Exploring the interface between a minibinder and a thioesterase

The target is a thioesterase from Alicyclobacillus.

Target sequence: MTTKTQIEILVRSTEIDVNGHVNNAKYLEYLEWGREDWYEQLGLDYQTLKDMDIVTVVAHISADYKAEAIQNDRLRIITWLDSVRNTSMTMKQTINNQHDVVVLEATVVIVTVSASSHEKIRVPDQIRSLV

Starting binder sequence: SNSRFRKMHYSAAVLGEMEEPLRKIFGSDFDAMYAAMKEVLDALAEEDEKKAREAFARFAKFLRKHFGDDVVEEIERLIFGN

The predicted pose of the binder on its target:
């Protein structure tokens, strides 16, 4: 069983498009913050991975937009590791509002690479053991 | 139709903050990979699956070279399979 992490954000006026809704680019930013929190809570923050000569690179995001978010919504970004392959892994994320309505579901394909050589490397055991 | 309520796909190359890491990874292949990726995304926006699959075959050559077959297969499944 995998650990799910959660962050909460308050949607502010600066995040709203001309239609009064959160724009799609902002959702990608929220997802990124959720993944950063996941890494940090598991002791795998950027500097820790960098010291191990590891950088993670997002190769692809698929996002399924299911509902709108508006100013003053409280969004919960939930992140977990879904699967690990040799040199890549898949994270899944959801964004729910304060009423437990699913706003967005995402699948994120991530490749592990050497920070020094920029070549793909085996997903480290510190990550692999979390699936 | 309301485009905000549809499935969207984002390659790392369009996530601006990833450009410099991707340039280091793809090296001299970066510009050709980026162009092929844009063709995939444009075809998906046009809802032209045949064109998108043809463009993906070109894009996949770069993905396979630098990230491997399993990444190609997963991305292909996410874009075209459900």
């Amino acid at each position: 069983m995998t650990t799910k992490t959660q962050i909460e954000i308050l949607v502010r006026s600066t995040e709203i498009d001309v239609n009064g809704h959160v724009n799609n680019a902002k959702y990608l930013e929220y997802l990124e913050w959720g993944r950063e929190d996941w890494y940090e809570q598991l002791g795998l923050d950027y500097q820790t991975l960098k010291d191990m000569d590891i950088v993670t690179v997002v190769a692809h995001i698929s996002a399924d937009y299911k509902a709108e978010a508006i100013q003053n919504d409280r969004l919960r970004i939930i992140t977990w590791l879904d699967s690990v392959r040799n040199t890549s892994m898949t994270m899944k994320q959801t964004i729910n509002n304060q009423h437990d309505v699913v706003v967005l579901e995402a699948t994120v394909v991530i490749v592990t690479v050497s920070a020094s050589s920029h070549e793909k490397i085996r997903v480290p055991d510190q990550i692999r053991s979390l699936v | 139709s309301n485009s905000r309520f549809r499935k969207m796909h984002y390659s790392a190359a369009v996530l601006g903050e990833m450009e410099e890491p991707l340039r280091k990874i793809f090296g001299s292949d970066f510009d050709a990979m980026y162009a092929a990726m844009k063709e995939v995304l444009d075809a998906l926006a046009e809802e032209d699956e045949k064109k998108a699959r043809e463009a993906f075959a070109r894009f996949a050559k770069f993905l396979r070279k630098h990230f491997g077959d399993d990444v190609v297969e997963e991305i292909e499944r996410l874009i075209f399979g459900n």

All structures and outcomes here are computed predictions, and none has been tested experimentally.

1. What does R4Y+S11L do to the starting binder, our first reference? Result: It ranks far worse and is set aside. Binder Arg4, in a loop, forms salt bridges with target Asp17 and Glu68, whereas uncharged tyrosine only rests against Glu68. On the binder's strand, Leu11 gains contact with target His60, but the hydrogen bonds from binder His9 and Asp70 to target Ser62 and Ser88 disappear. Either substitution could be responsible.

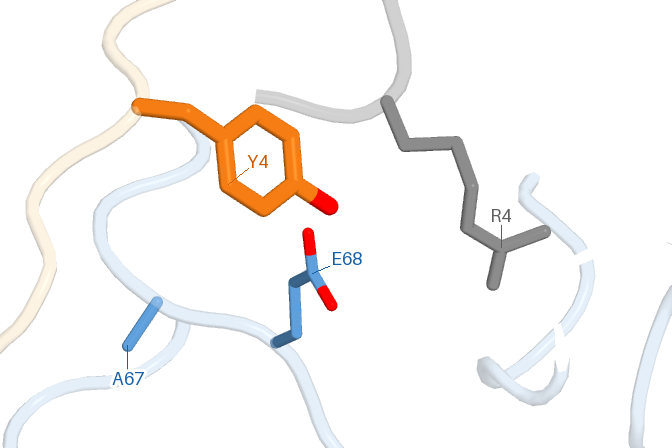
R4Y near target Ala67 and Glu68, with the old binder overlaid on the new pose; in close-ups, old side chains are gray, new ones orange and target residues blue. Only one of the repeated predictions is pictured each time, with dashes for its possible hydrogen bonds; only those that persist from model to model count as bonds in the text.

2. How does R4F+I75R fare? Result: It underperforms badly in silico, with no reliable binding pose. Phenylalanine cannot form the salt bridges of binder Arg4, and arginine puts a charge where Ile75, in the binder's fourth helix, lay against target His60. Without a pose, the cause stays uncertain.

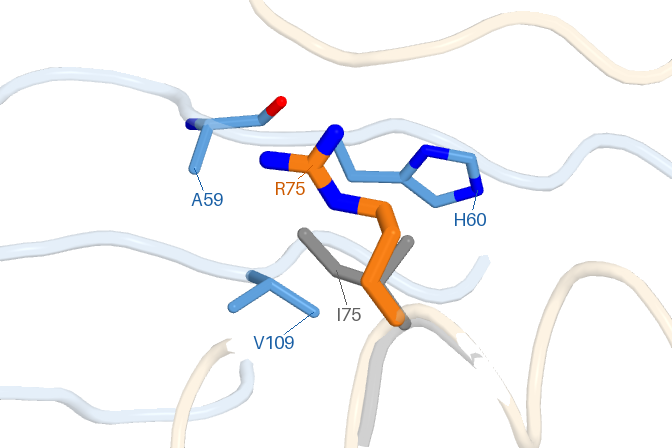
I75R overlaid on the reference pose, with target Ala59, His60 and Val109.

3. What happens with F67L+I75M? Result: The design ranks worse. Phe67, in the binder's third helix, covers target Ala59 and Val111, while the smaller leucine keeps only Val111 of the two. Binder Met75 still meets target His60. Binder Asp70 gains hydrogen bonds to target Asn86 and Thr87 but loses its salt bridge to Arg85. Thinner hydrophobic coverage and the lost charge pair may both contribute.

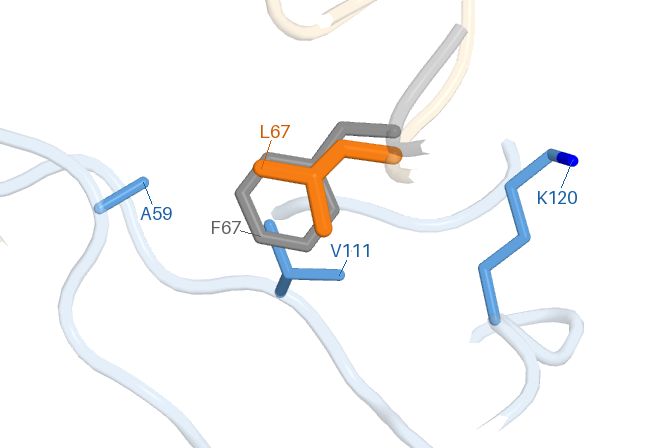
F67L with target Ala59, Val111 and Lys120.

4. What about F5R+V71M? Result: It ranks far worse, and no dependable pose emerges. Binder Phe5 lies along the target loop of Lys66, Ala67 and Glu68, a fit that flexible, charged arginine may not reproduce. Binder Val71 only grazes target Ala59, Ser88, Val109 and Val111, but the longer methionine could crowd them.

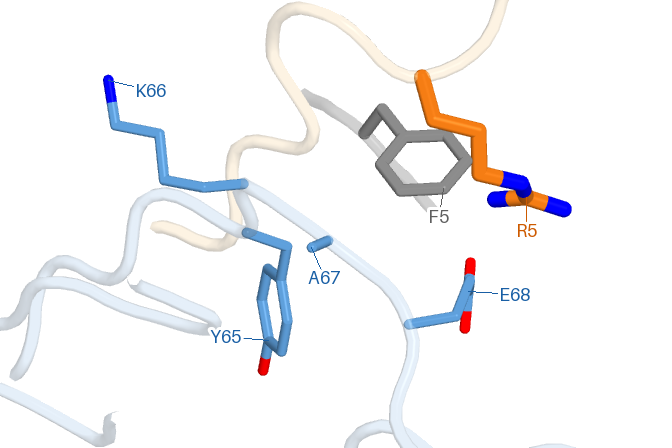
F5R with target Tyr65, Lys66, Ala67 and Glu68.

5. How does H66Y+E74Y compare? Result: It is predicted to bind much more weakly. Binder position 66 merely brushes target Lys120 either way. In the fourth helix, Tyr74 keeps the glutamate's contact with target Arg85, reaches Val109 and hydrogen-bonds to Thr90. However, binder Asp70 loses its links to target Arg85 and Ser88, so the ring may gain contacts at its neighbor's expense.

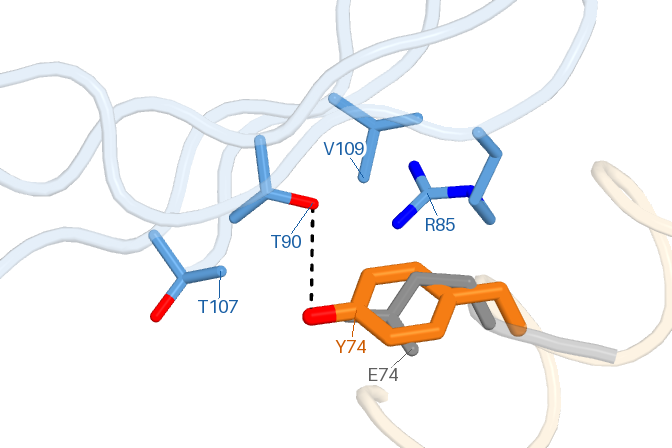
E74Y with target Arg85, Thr90, Thr107 and Val109.

6. What comes of F5W+G68W? Result: The variant ranks far worse. Although larger than phenylalanine, binder Trp5 hardly reaches the target loop. Trp68, replacing a binder loop glycine, settles against target Val111 and Lys120, while binder Phe67 loses both Ala59 and Val111. The added bulk appears to displace existing packing.

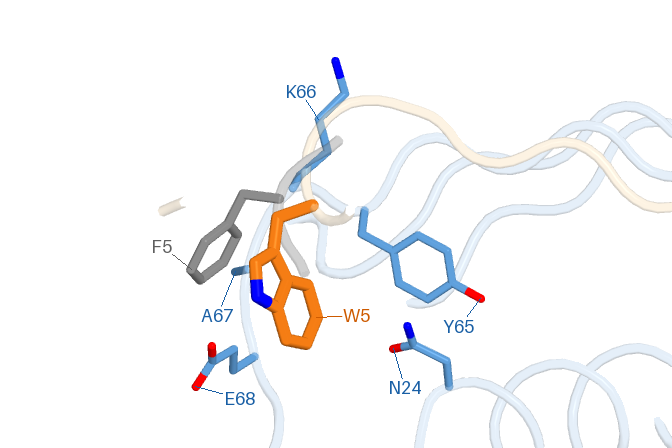
F5W with target Asn24, Tyr65, Lys66, Ala67 and Glu68.

7. What is the effect of K7I+Y10F? Result: It falls far below the reference in silico, and the pose shifts. In the reference, binder Tyr10 pairs its backbone with target Ile61, touches Leu28 and hydrogen-bonds to Tyr65. Now binder Ile7 takes over the Ile61 and Leu28 contacts, leaving Lys7's place by Asp64, and Phe10 moves to target Ala59. Binder Met8 loses its backbone bond to target Ala63. The strand seems to have slipped out of register.

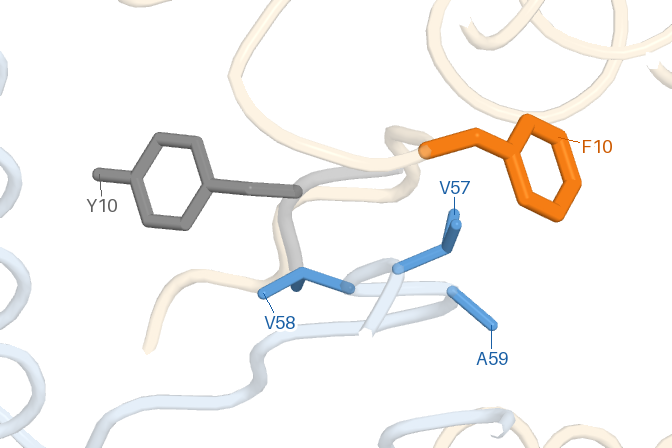
Y10F with target Val57, Val58 and Ala59, the old binder overlaid on the new pose.

8. And Y10F+I25S? Result: Predicted binding is much weaker. Binder Phe10 stays paired with target Ile61, but without a hydroxyl it loses the hydrogen bond to Tyr65. In the binder's first helix, small, polar Ser25 gives up the isoleucine's hydrophobic contacts with target Val57 and Val113. Both losses are plausible causes.

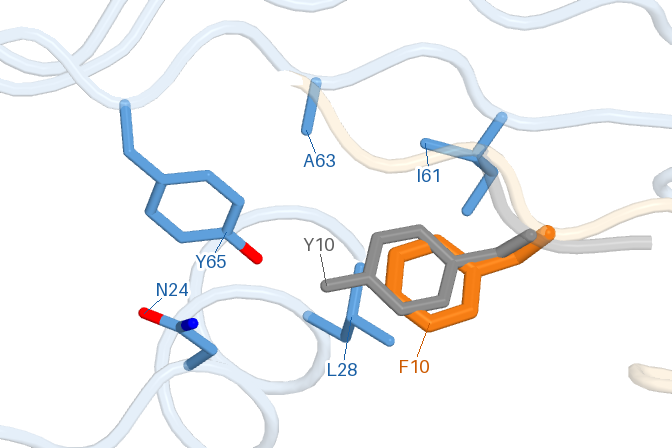
Y10F with target Asn24, Leu28, Ile61, Ala63 and Tyr65.

9. Where does I25G+E74A land? Result: It ranks far worse. Binder Gly25 has no side chain to cover target Val57 and Val113, and glycine also tends to destabilize helices. Binder Ala74 touches target Val109 instead of Arg85, and binder Asp70 again loses its salt bridge to Arg85. Together with step 8, this suggests that position 25 needs hydrophobic bulk.

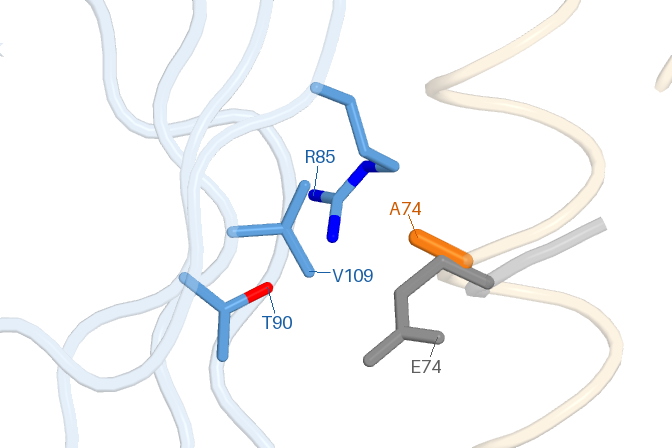
E74A with target Arg85, Thr90 and Val109.

10. What does S11F+V71A do? Result: It ranks better and becomes the reference. Binder Ser11 scarcely reached the target, whereas phenylalanine lays its ring against target His60. Ala71 makes only light contact, as valine did, but the binder backbone at Lys65 and Phe67 gains hydrogen bonds to target Lys120 and Thr87. The smaller residue may let the helices settle closer, though its share cannot be separated from the ring's. Binder His9 loses its bond to target Ser62, which therefore looks dispensable.

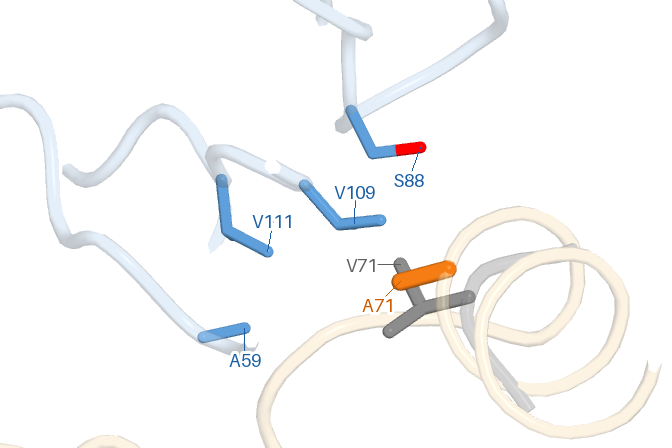
V71A with target Ala59, Ser88, Val109 and Val111.

11. How does K7Q+L15A perform on this new reference? Result: It underperforms in silico. Binder Leu15 sat in a loop against target Val58 and Ile61, and alanine makes no lasting contact. Binder Gln7 moves from Lys7's place by target Asp64 to take over Met8's contacts with Ala63 and Tyr65. Lost hydrophobic packing and altered strand pairing could each matter.

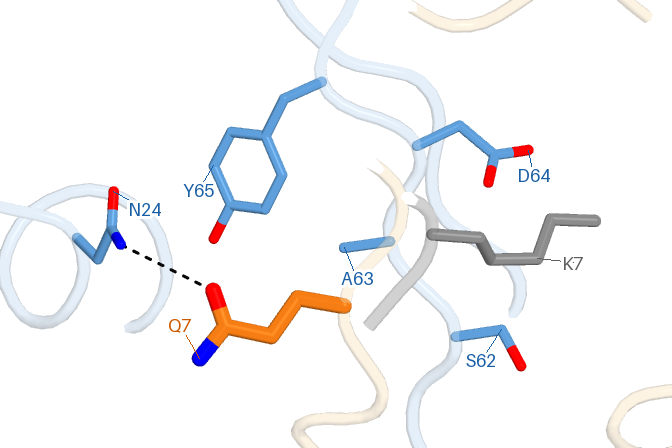
K7Q with target Asn24, Ser62, Ala63, Asp64 and Tyr65.

12. What follows from K65R+E74A? Result: The design ranks far worse and lacks a credible pose. Binder Lys65 bonds to target Lys120 through its backbone, which arginine could also do. Alanine, however, removes the acidic side chain that binder Glu74 held against target Arg85 and Val109. That makes E74A the likelier cause, though it is never tested alone.

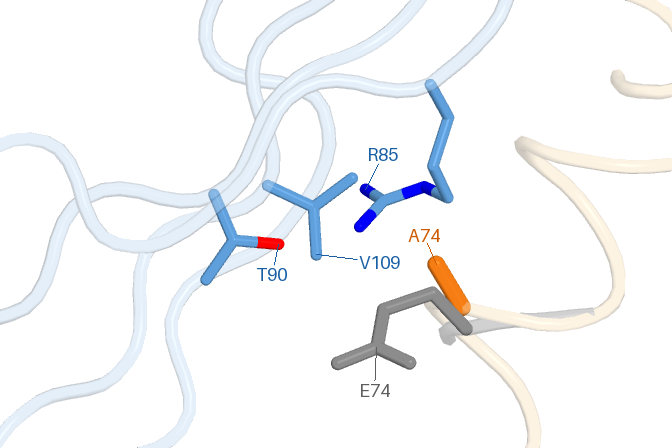
E74A overlaid on the reference pose, with target Arg85, Thr90 and Val109.

13. What about F5E+K7R? Result: It is predicted to bind more weakly. Binder Arg7 adds a salt bridge to target Asp64, which lysine only touched. Binder Glu5, though, largely loses the phenylalanine's packing along target Tyr65 through Glu68. The new charge pair apparently cannot make up for the missing ring.

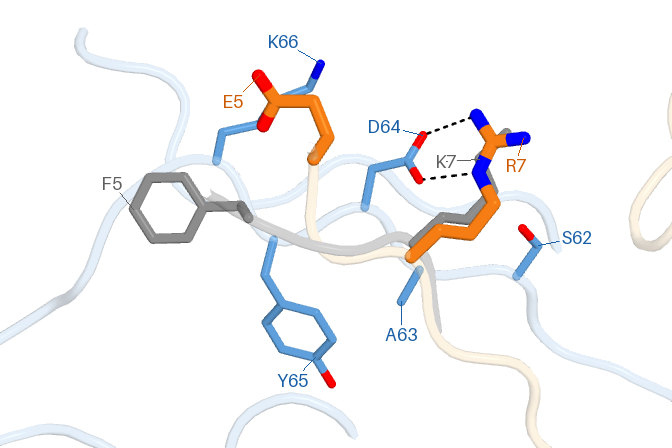
F5E+K7R with target Ser62 through Lys66, the old binder overlaid on the new pose.

14. How does A12G+H66R fare? Result: It outperforms the reference in silico and replaces it. Binder Gly12, just past the strand, keeps its backbone bond to target Ala59 while shedding the methyl group that touched it. Binder Met18 and Leu22 gain contacts with target Val58 and Val57, respectively, perhaps because glycine allows a closer approach. Binder Arg66 forms a salt bridge with target Glu119, where histidine only skimmed Lys120.

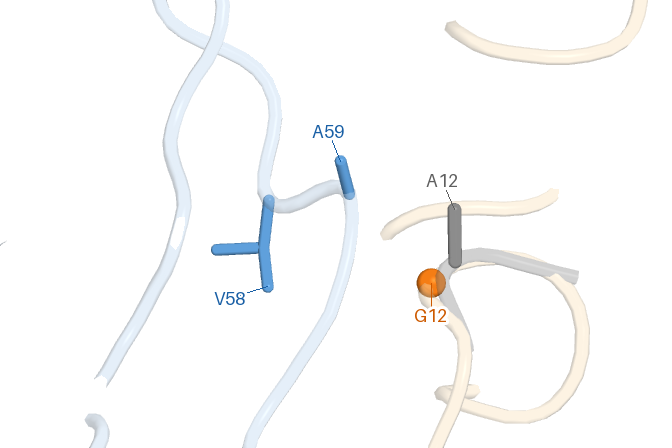
A12G with target Val58 and Ala59.

15. What happens with R4M+E17R? Result: It ranks about the same, so the reference stays. Binder Met4 gives up the salt bridges to target Asp17 and Glu68. In the first helix, binder Glu17 sat beside the like-charged target Glu32, and arginine turns this into salt bridges with Glu32 and Glu36. Gain and loss may cancel, or neither may matter much. Either way, Arg4 is not indispensable here.

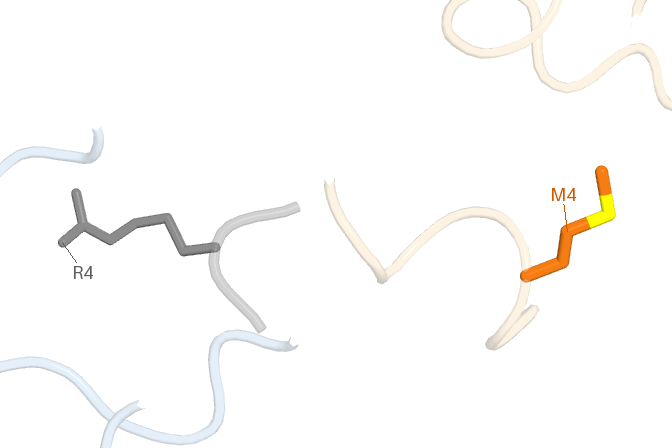
R4M with the old binder overlaid on the new pose and no target residue near enough to draw.

16. What does R64M+R66H change? Result: The ranking is essentially level, and the reference is kept. Binder position 64 hardly meets target Lys120 as either residue, and restoring His66 removes the salt bridge to target Glu119. That bridge thus seems to add little, pointing to Gly12 as the likelier source of the gain in step 14, although R64M clouds the comparison.

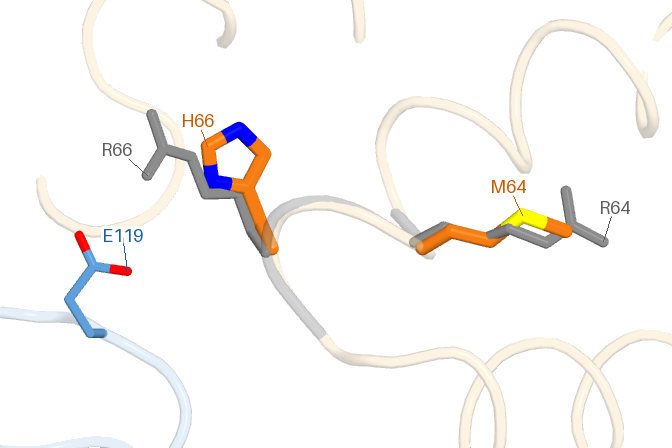
R64M+R66H with target Glu119.

17. How does R4A+D70Q compare? Result: It ranks far worse, with no trustworthy pose. Binder Asp70 forms a salt bridge with target Arg85 and hydrogen bonds along Asn86, Thr87 and Ser88. Glutamine is longer and uncharged, and probably fits this network poorly. Ala4 also forfeits the binder's Arg4 salt bridges, but step 15 shows that their loss can be tolerated, so D70Q is the stronger suspect.

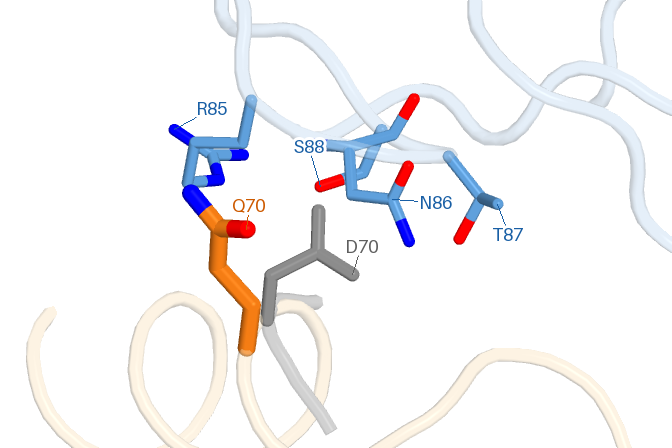
D70Q overlaid on the reference pose, with target Arg85, Asn86, Thr87 and Ser88.

18. What is the effect of H9Q+L78Y? Result: It underperforms by a wide margin in silico, and its pose is unresolved. Binder His9 both touches and hydrogen-bonds to target His60, while Leu78, in the fourth helix, sits against target His60 and Thr107. Glutamine removes a ring and tyrosine adds a bulky one, so either could upset the packing around His60.

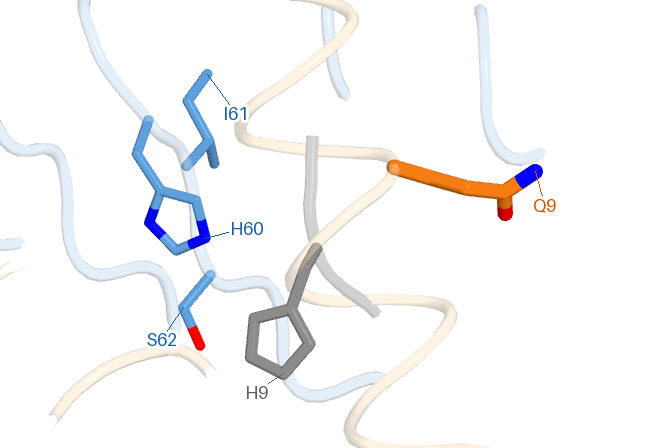
H9Q overlaid on the reference pose, with target His60, Ile61 and Ser62.

The best design overall comes from step 14 and carries S11F+A12G+H66R+V71A. It ranks far better than the start, with a confidently predicted interface.

Final binder sequence: SNSRFRKMHYFGAVLGEMEEPLRKIFGSDFDAMYAAMKEVLDALAEEDEKKAREAFARFAKFLRKRFGDDAVEEIERLIFGN

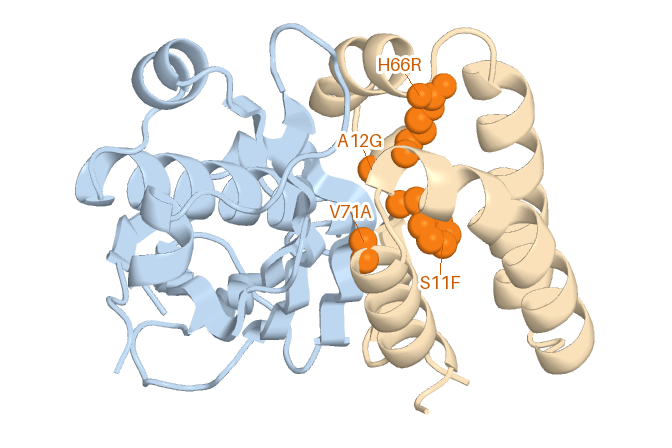
The final complex, with the target pale blue, the binder pale orange and side chains that differ from the start as orange spheres.

What does this target want from a binder? Substitutions always came in pairs, so preferences at single positions are inferences. The predictions favor a strand held in register, with binder Met8, Tyr10 and Gly12 pairing their backbones with target Ala63, Ile61 and Ala59, and Tyr10 hydrogen-bonding to Tyr65. They favor surrounding target His60 with binder His9, Phe11, Ile75, Leu78 and Ile79.

Elsewhere, the better-ranked binders keep Phe5 along the target's Lys66 to Glu68 loop, Leu15 on Val58, Ile25 on Val57 and Val113, and Phe67 on Ala59 and Val111. The main polar anchor appears to be binder Asp70 at the target's Arg85 to Ser88 loop, with Glu74 beside it. Small residues suit binder positions 12 and 71, while the charges at 4 and 66 look more negotiable. The predictions argue against trimming the hydrophobic anchors, shifting the strand, or adding bulk that displaces Phe67 or Asp70.